The target is a Scr1 family TA system antitoxin-like transcriptional regulator from Actinomycetes, possibly a single domain of it: MILRDSNKEFRFLLTEPTVRWRLCDPSIMAAQLDHLTEVSRLPNIRIGVIPLTRQVPHGAFDTFVPYDRRLVTIELFSGRVVLRDPKDIDHYRDLFDFFSEYAVWDNEARGLLETLADDFRSGK

The starting design is a 68-residue minibinder: MREFIFKDPENGARVYYEDGKLHVKVGDEDFVFTAEEAGSFLADLYYYIAQAAIIDPEAKTIWVFYNF

A model of the two together, with the target as the first chain:
Amino acid sequence: MILRDSNKEFRFLLTEPTVRWRLCDPSIMAAQLDHLTEVSRLPNIRIGVIPLTRQVPHGAFDTFVPYDRRLVTIELFSGRVVLRDPKDIDHYRDLFDFFSEYAVWDNEARGLLETLADDFRSGK
Amino acid sequence: MREFIFKDPENGARVYYEDGKLHVKVGDEDFVFTAEEAGSFLADLYYYIAQAAIIDPEAKTIWVFYNF
Repeated sequence: MILRDSNKEFRFLLTEPTVRWRLCDPSIMAAQLDHLTEVSRLPNIRIGVIPLTRQVPHGAFDTFVPYDRRLVTIELFSGRVVLRDPKDIDHYRDLFDFFSEYAVWDNEARGLLETLADDFRSGK
Repeated sequence: MREFIFKDPENGARVYYEDGKLHVKVGDEDFVFTAEEAGSFLADLYYYIAQAAIIDPEAKTIWVFYNF
């Protein structure tokens, strides 16, 4: 099962607006949040969520994905940018660390995700 | 659409559409999403997991900052 494969560790950092963005019917949104909560319990997966009410002194612009110290991908509507310059990789690793400080993790993140799922079920 | 989401389903794709559904394949597992589900952040999460095996099979740690 790919999610239990210990070959790779994944550290996801999401913003609360992202998981609140209603792309599906509320019942489907709630089920997806419950599933994400269970995925967060896997030993090779960590999930952080930046709460909507958290004051963050820097705007979030890009979806970006560092791979070890080898490359970073940036996802755009126009395509994918691949950066391999060590300075760029360090920059995005530092950005991830910066935003991570404003996120809730582990049991606290799961609590937030569960509250959001309950909100979707109740029509809030 | 991401460029890896729609590919030839049988010969090298790990993420593809078939019969109007999004498939995320890794090894012998196939995660299938309806078109509506495929527009969600959960499908994106599985997409990034599957794409990591294609983009850099040797990488050990992948950080995903996912922002709308």

The site is built around two target strands, E9 to T15 and F64 to Y67. The binder's last strand, T61 to Y66, lies between them and makes backbone hydrogen bonds on both sides. The binder's helix lies against target L3, F10, F12 and V65, running from target Q32 and H35 at one end to target Y67 and R80 at the other.

All structures and binding effects here are computed, and none has been measured. Each design applies substitutions to the binder and is compared with the incumbent, the best design so far.

## Design 1

How does F4M/F31R/F65L compare with the starting design?

Result: It is expected to bind about equally well, so the start remains the incumbent. Binder L65 keeps the strand pairing and the packing against target L13, F64, F96 and F99, giving up only A60. This hydrophobic patch appears to accept an aliphatic side chain in place of a ring. R31 loses the contact with target I2, and position 4 has no steady contact in either form.

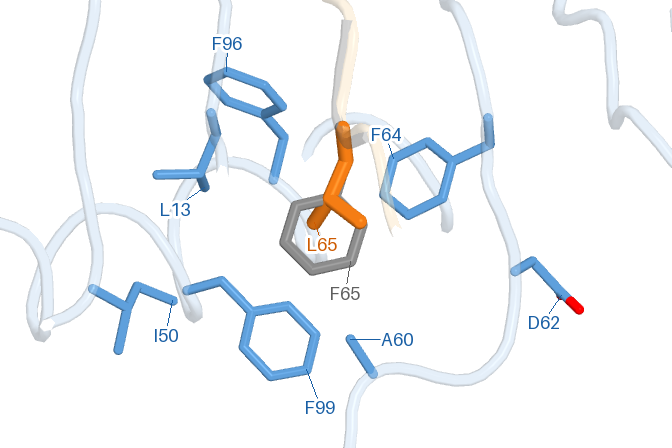
Binder F65L beside target L13, A60, F64, F96 and F99, with the old side chain gray, the new one orange and target residues blue. Dashes in these pictures mark polar contacts in a single prediction; the discussion ignores those that don't recur across predictions.

## Design 2

What follows from V26I/L45W/E58W?

Result: A weaker binder is expected, and the incumbent stays. Binder W45 still meets target F12 and also reaches L36, while W58 adds a backbone hydrogen bond to target R70 and I26 keeps target I2. However, binder A52 and D56 lose their contacts with target K8. The bulky indoles may shift the helix and the loop after it.

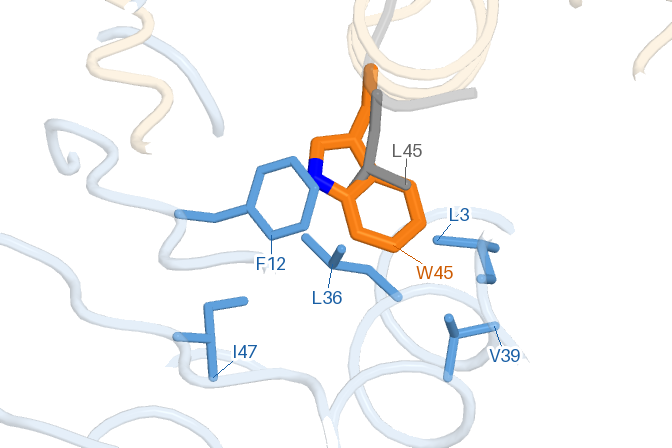
Binder L45W near target F12, L36 and V39.

## Design 3

What does E3Q/E37H/I62Q do?

Result: This is expected to be a much weaker binder and is dropped. No reliable bound structure emerges, so there are no new contacts to compare. Binder E3 and E37 only graze the target in the incumbent, whereas I62 sits in the paired strand against target K8, F10 and Y67. Putting a polar amide among those aromatic rings is the likeliest cause, though it is not tested alone.

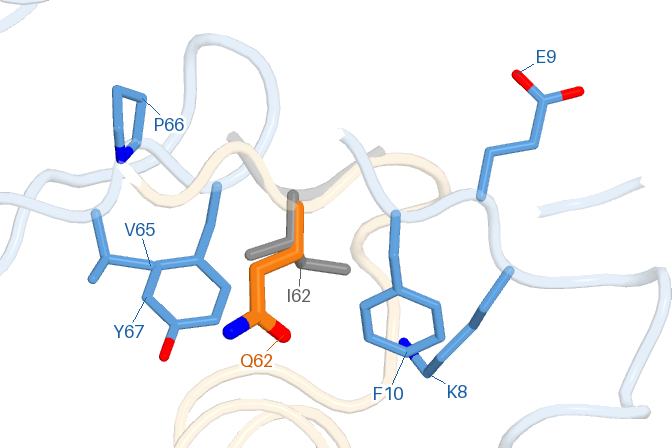
Binder I62Q near target K8, F10 and Y67.

## Design 4

How does L45I/Y46T/D56K fare?

Result: The design is expected to be a weaker binder and is set aside. Binder K56 trades a salt bridge with target R70 for a like-charge approach, and the backbone hydrogen bond to target K8 goes too. The short T46 loses the tyrosine's packing on target L3 and H35 and its hydrogen bond to H35. Either loss could matter, while I45 still rests on target F12.

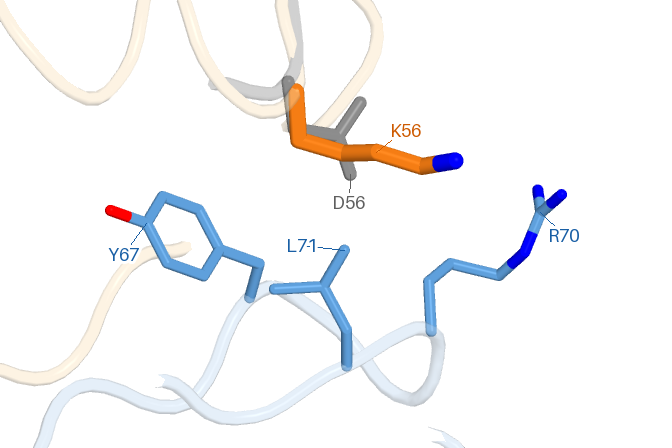
Binder D56K near target Y67, R70 and L71.

## Design 5

What is the effect of R2E/A50G/A52Q?

Result: Weaker binding is expected, leaving the incumbent in place. Binder Q52 keeps target F10 and reaches Y67, but positions 52, 56 and 62 all lose contacts with target K8. The longer side chain may crowd a spot that alanine fits. G50 gives up a faint contact with target I2 and could loosen the helix. Position 2 has no steady contact.

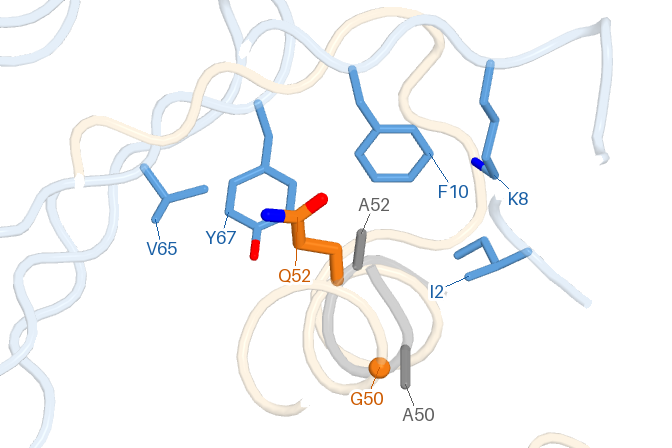
Binder A52Q and A50G near target I2, K8, F10 and Y67.

## Design 6

Where does V26I/F41P/Q51E stand?

Result: It is expected to be a stronger binder and becomes the incumbent. Binder E51 forms a salt bridge with target R80, which the glutamine only brushed, although it also comes near the negative target E75. P41, at the start of the helix, gives up the phenylalanine's broad packing on target V19, M29, Q32, L33 and L36, so that ring is apparently dispensable. I26 stays on target I2. The salt bridge is a plausible source of the gain, and proline also suits a helix's first turn.

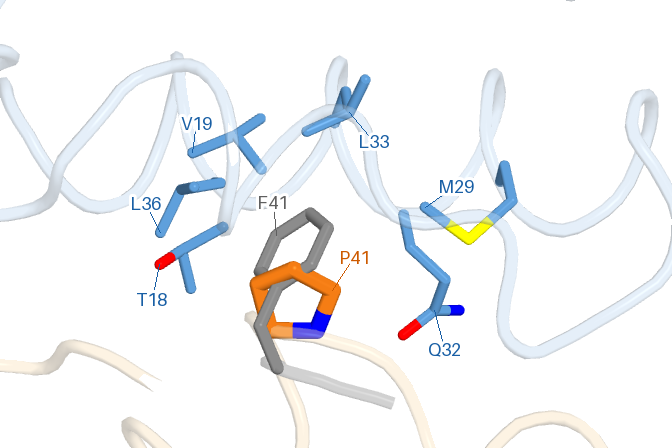
Binder F41P near target V19, M29, Q32, L33 and L36.

## Design 7

What happens with E29A/A59V/F65Y?

Result: The expectation is a weaker binder, so design 6 stands. Binder Y65 keeps its hydrophobic partners, adds target T15 and D62, and hydrogen-bonds to the backbone of target A60. V59 keeps the alanine's contacts. Meanwhile A29 nearly lets go of target I2, binder I55 loses target T73 and binder D56 loses target Y67. Burying a hydroxyl may carry a cost, but the contacts single out no cause.

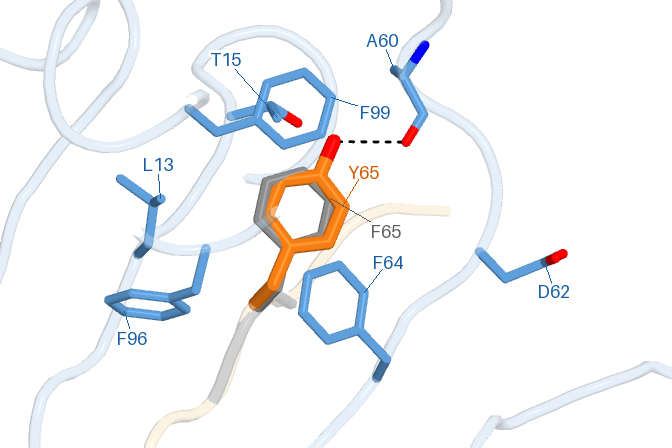
Binder F65Y near target L13, T15, A60, D62, F64, F96 and F99.

## Design 8

How does F33Y/I49A/A53D compare?

Result: It is expected to bind more weakly and is not kept. Binder I49 fills the space among target L3, F10 and F12, and alanine no longer reaches F12, probably leaving a hydrophobic gap. D53 only skims target K8, with no salt bridge, and Y33 has no steady contact. Binder E36 also loses contacts with target C24 and D25.

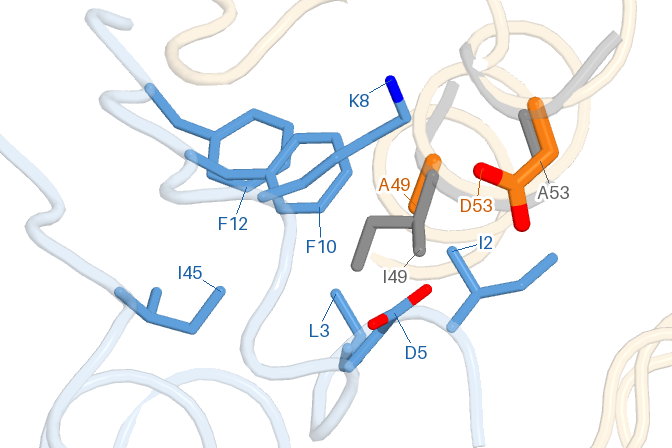
Binder I49A and A53D near target L3, K8, F10 and F12.

## Design 9

What comes of E29V/E37T/P41Y/A52Y?

Result: A much weaker binder is expected, and the incumbent holds. Binder Y41 recovers most of the packing the original phenylalanine had, but Y52 loses target F10 and keeps only Y67, again suggesting little room there. T37 loses target Q32, V29 moves from target I2 to M1, and binder E36 comes away from target C24, D25 and I28.

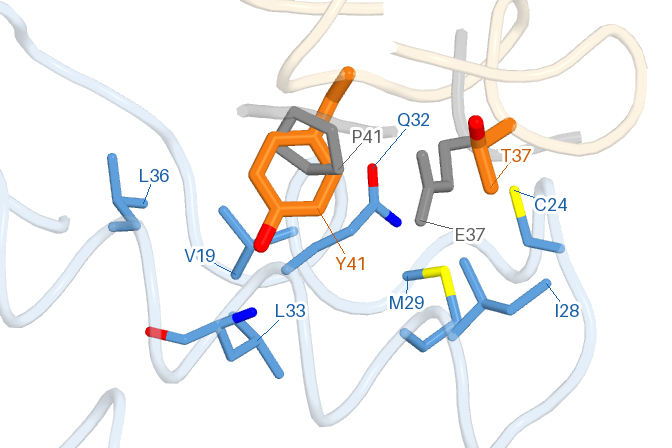
Binder P41Y and E37T near target V19, I28, M29, Q32 and L33.

## Design 10

What does F33M/P57L/E58D bring?

Result: This design is expected to be a far weaker binder and is discarded. Binder L57 keeps the backbone hydrogen bond to target K8, D58 gains one to target R70, and M33 has no steady contact. Binder A52 loses packing on target Y67, and D56 on target R70. These modest changes do not explain so large a drop. Proline may be needed to shape the loop between helix and strand.

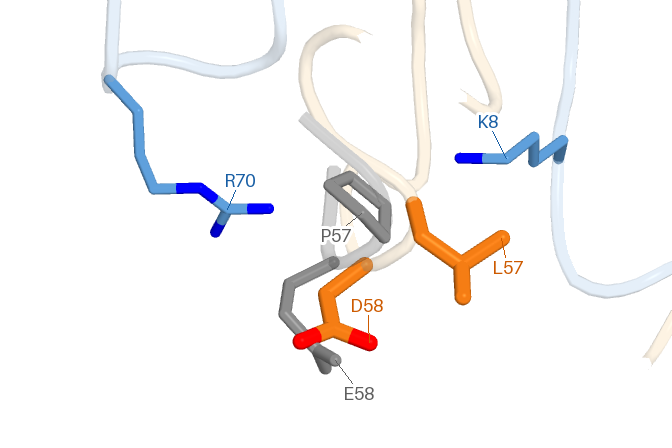
Binder E58D and P57L near target K8 and R70.

## Design 11

How does Y48F/I49A/Y66F perform?

Result: Binding is expected to weaken, so nothing carries forward. Binder F48 keeps target V65 and adds E75. F66 keeps its strand pairing and target L14 but exchanges target T18 for F12, and neighbouring binder N67 loses its hydrogen bond to target T15. A49 falls short of target F12 as in design 8, strengthening the case for a larger side chain there.

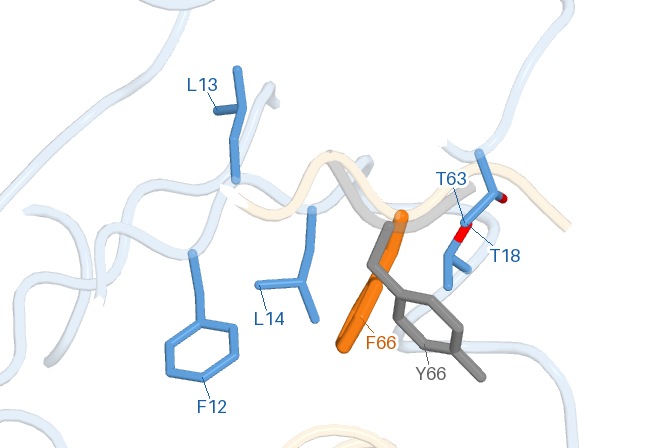
Binder Y66F near target F12, L13, L14 and T18.

## Design 12

What is the outcome of K25E/S40T/P41T/W63Y?

Result: A stronger binder is expected, and it takes over as the incumbent. Binder Y63 keeps the strand pairing and the packing on target R11, P66, R93 and F96, giving up D68 but gaining a hydrogen bond to R93. Tyrosine seems well matched to this mix of rings and arginines. T41 packs against target L14, T40 preserves the serine's hydrogen bond to target Q32, and E25 makes no steady contact. The credit cannot be divided among them.

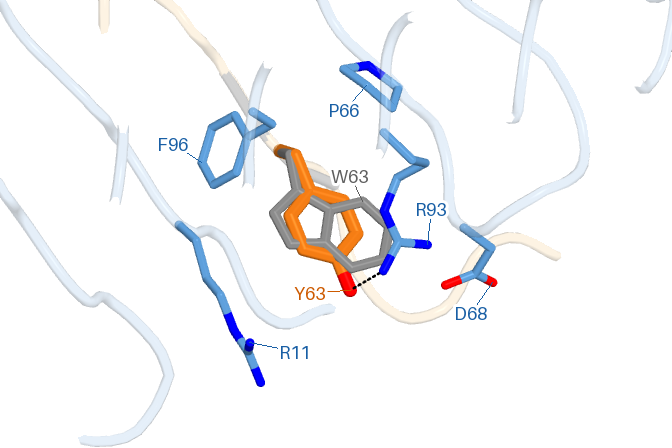
Binder W63Y near target R11, P66, D68, R93 and F96.

## Design 13

What changes with E36T/G39F/A59W?

Result: It is expected to be a weaker binder, and design 12 remains the incumbent. Binder W59 leaves target Y67 for I2, K8 and F10, while binder A52 loses target F10 and binder D56 loses its hydrogen bond to target K8 and its packing on R70. The indole may be displacing its neighbours. F39 gains packing on target L23, but the shorter T36 hardly reaches target C24 and I28.

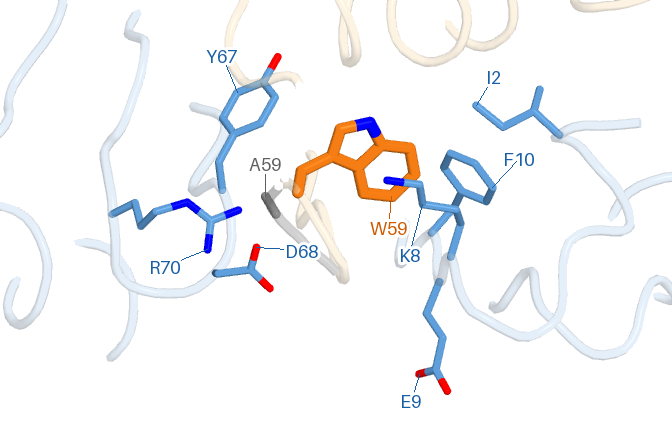
Binder A59W near target I2, K8, F10 and Y67.

## Design 14

How does I49L/K60R/N67G turn out?

Result: Much weaker binding is expected, and the design is dropped. Binder L49 keeps target L3, F10 and F12, and R60 adds a hydrogen bond to the backbone of target N7. The clear loss is at binder N67, just past the strand, whose amide bonds to target T15 and the backbone of A60 and F61. Glycine keeps only the backbone hydrogen bond to target T63 and adds flexibility, making it the likeliest cause.

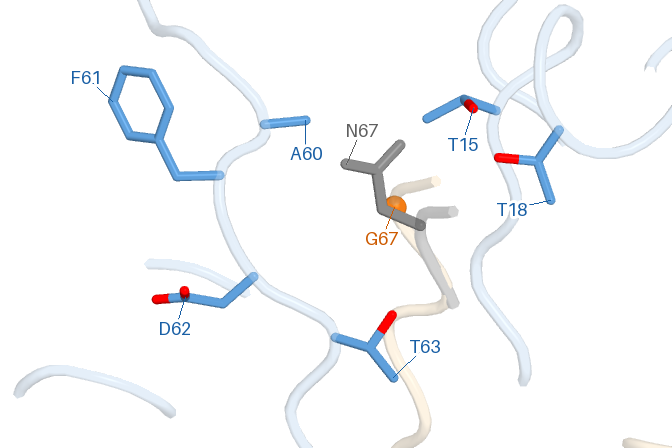
Binder N67G near target T15, A60, F61 and T63.

## Design 15

What results from F6M/G39D/I55E?

Result: This is expected to be a stronger binder and is the new incumbent. Binder E55 gives up target L71 but still packs on Y67 and T73, and it joins binder E51 in salt-bridging target R80. Glutamate offers both a short nonpolar stem and a complementary charge, which probably explains the gain. D39 only grazes target L23 and M6 has no steady contact. Binder T40 loses its hydrogen bond to target Q32.

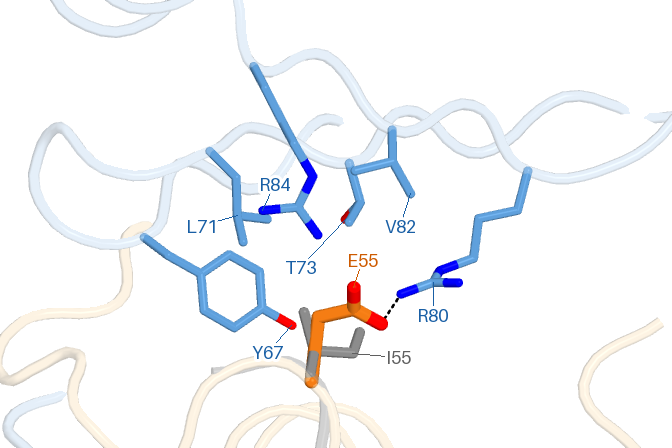
Binder I55E near target Y67, L71, T73 and R80.

## Design 16

What is the effect of F33Y/T41P/F68Q?

Result: The design is expected to be a weaker binder and is not adopted. Binder Q68 loses the phenylalanine's packing on target T18 and W21 and its backbone hydrogen bond to T18, and binder N67 loses its hydrogen bond to target T15. P41 gives up packing on target L14 and L36, while Y33 merely brushes target Q32. Both the terminal ring and the threonine may be helping the incumbent.

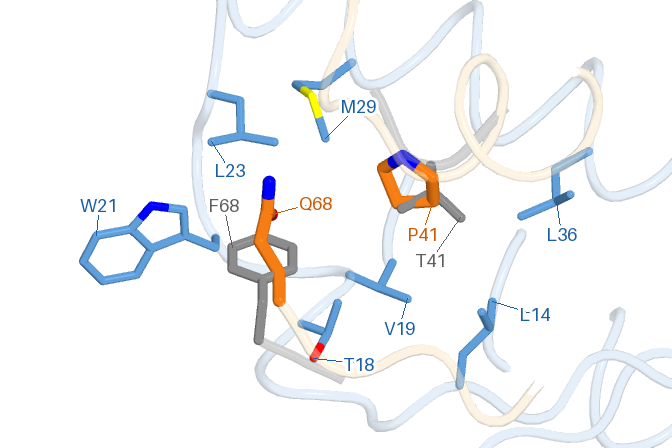
Binder F68Q and T41P near target L14, T18, W21 and L36.

## What the predictions favor

Design 15 is the best overall and is expected to be a much stronger binder than the start. It carries F6M/K25E/V26I/G39D/S40T/F41T/Q51E/I55E/W63Y: MREFIMKDPENGARVYYEDGKLHVEIGDEDFVFTAEEADTTLADLYYYIAEAAIEDPEAKTIYVFYNF

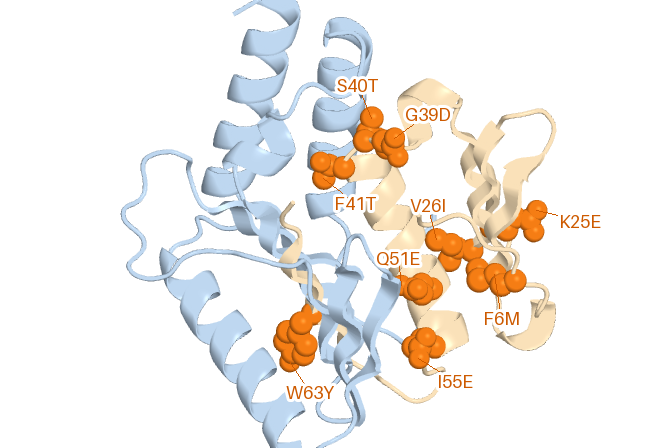
The whole final complex, with the target pale blue, the binder pale orange and the side chains that differ from the start as orange spheres.

Every design changes several residues, so preferences at single positions are inferences. The predictions favor a binder strand paired between the two target strands, with hydrophobic I62 against target F10 and Y67, Y63 reaching target R93, and phenylalanine or leucine at 65 against target L13, F64, F96 and F99. Beyond the strand, they favor the hydrogen-bonding amide of N67 near target T15 and the ring of F68 on target T18 and W21.

Along the binder's helix, they favor threonine at 41, L45 and I49 over target F12, Y46 beside target H35, and a small A52. Acidic side chains suit the target's arginines, with binder E51 and E55 facing R80 and D56 facing R70. The loop into the strand fares best with P57 and A59 retained.

The changes to avoid are a polar residue at binder position 62, glycine at 67, alanine at 49, a positive charge at 56, and added bulk at 45, 52 or 59. Extra contacts alone do not ensure stronger predicted binding, especially when a larger side chain gains them while its neighbours lose theirs.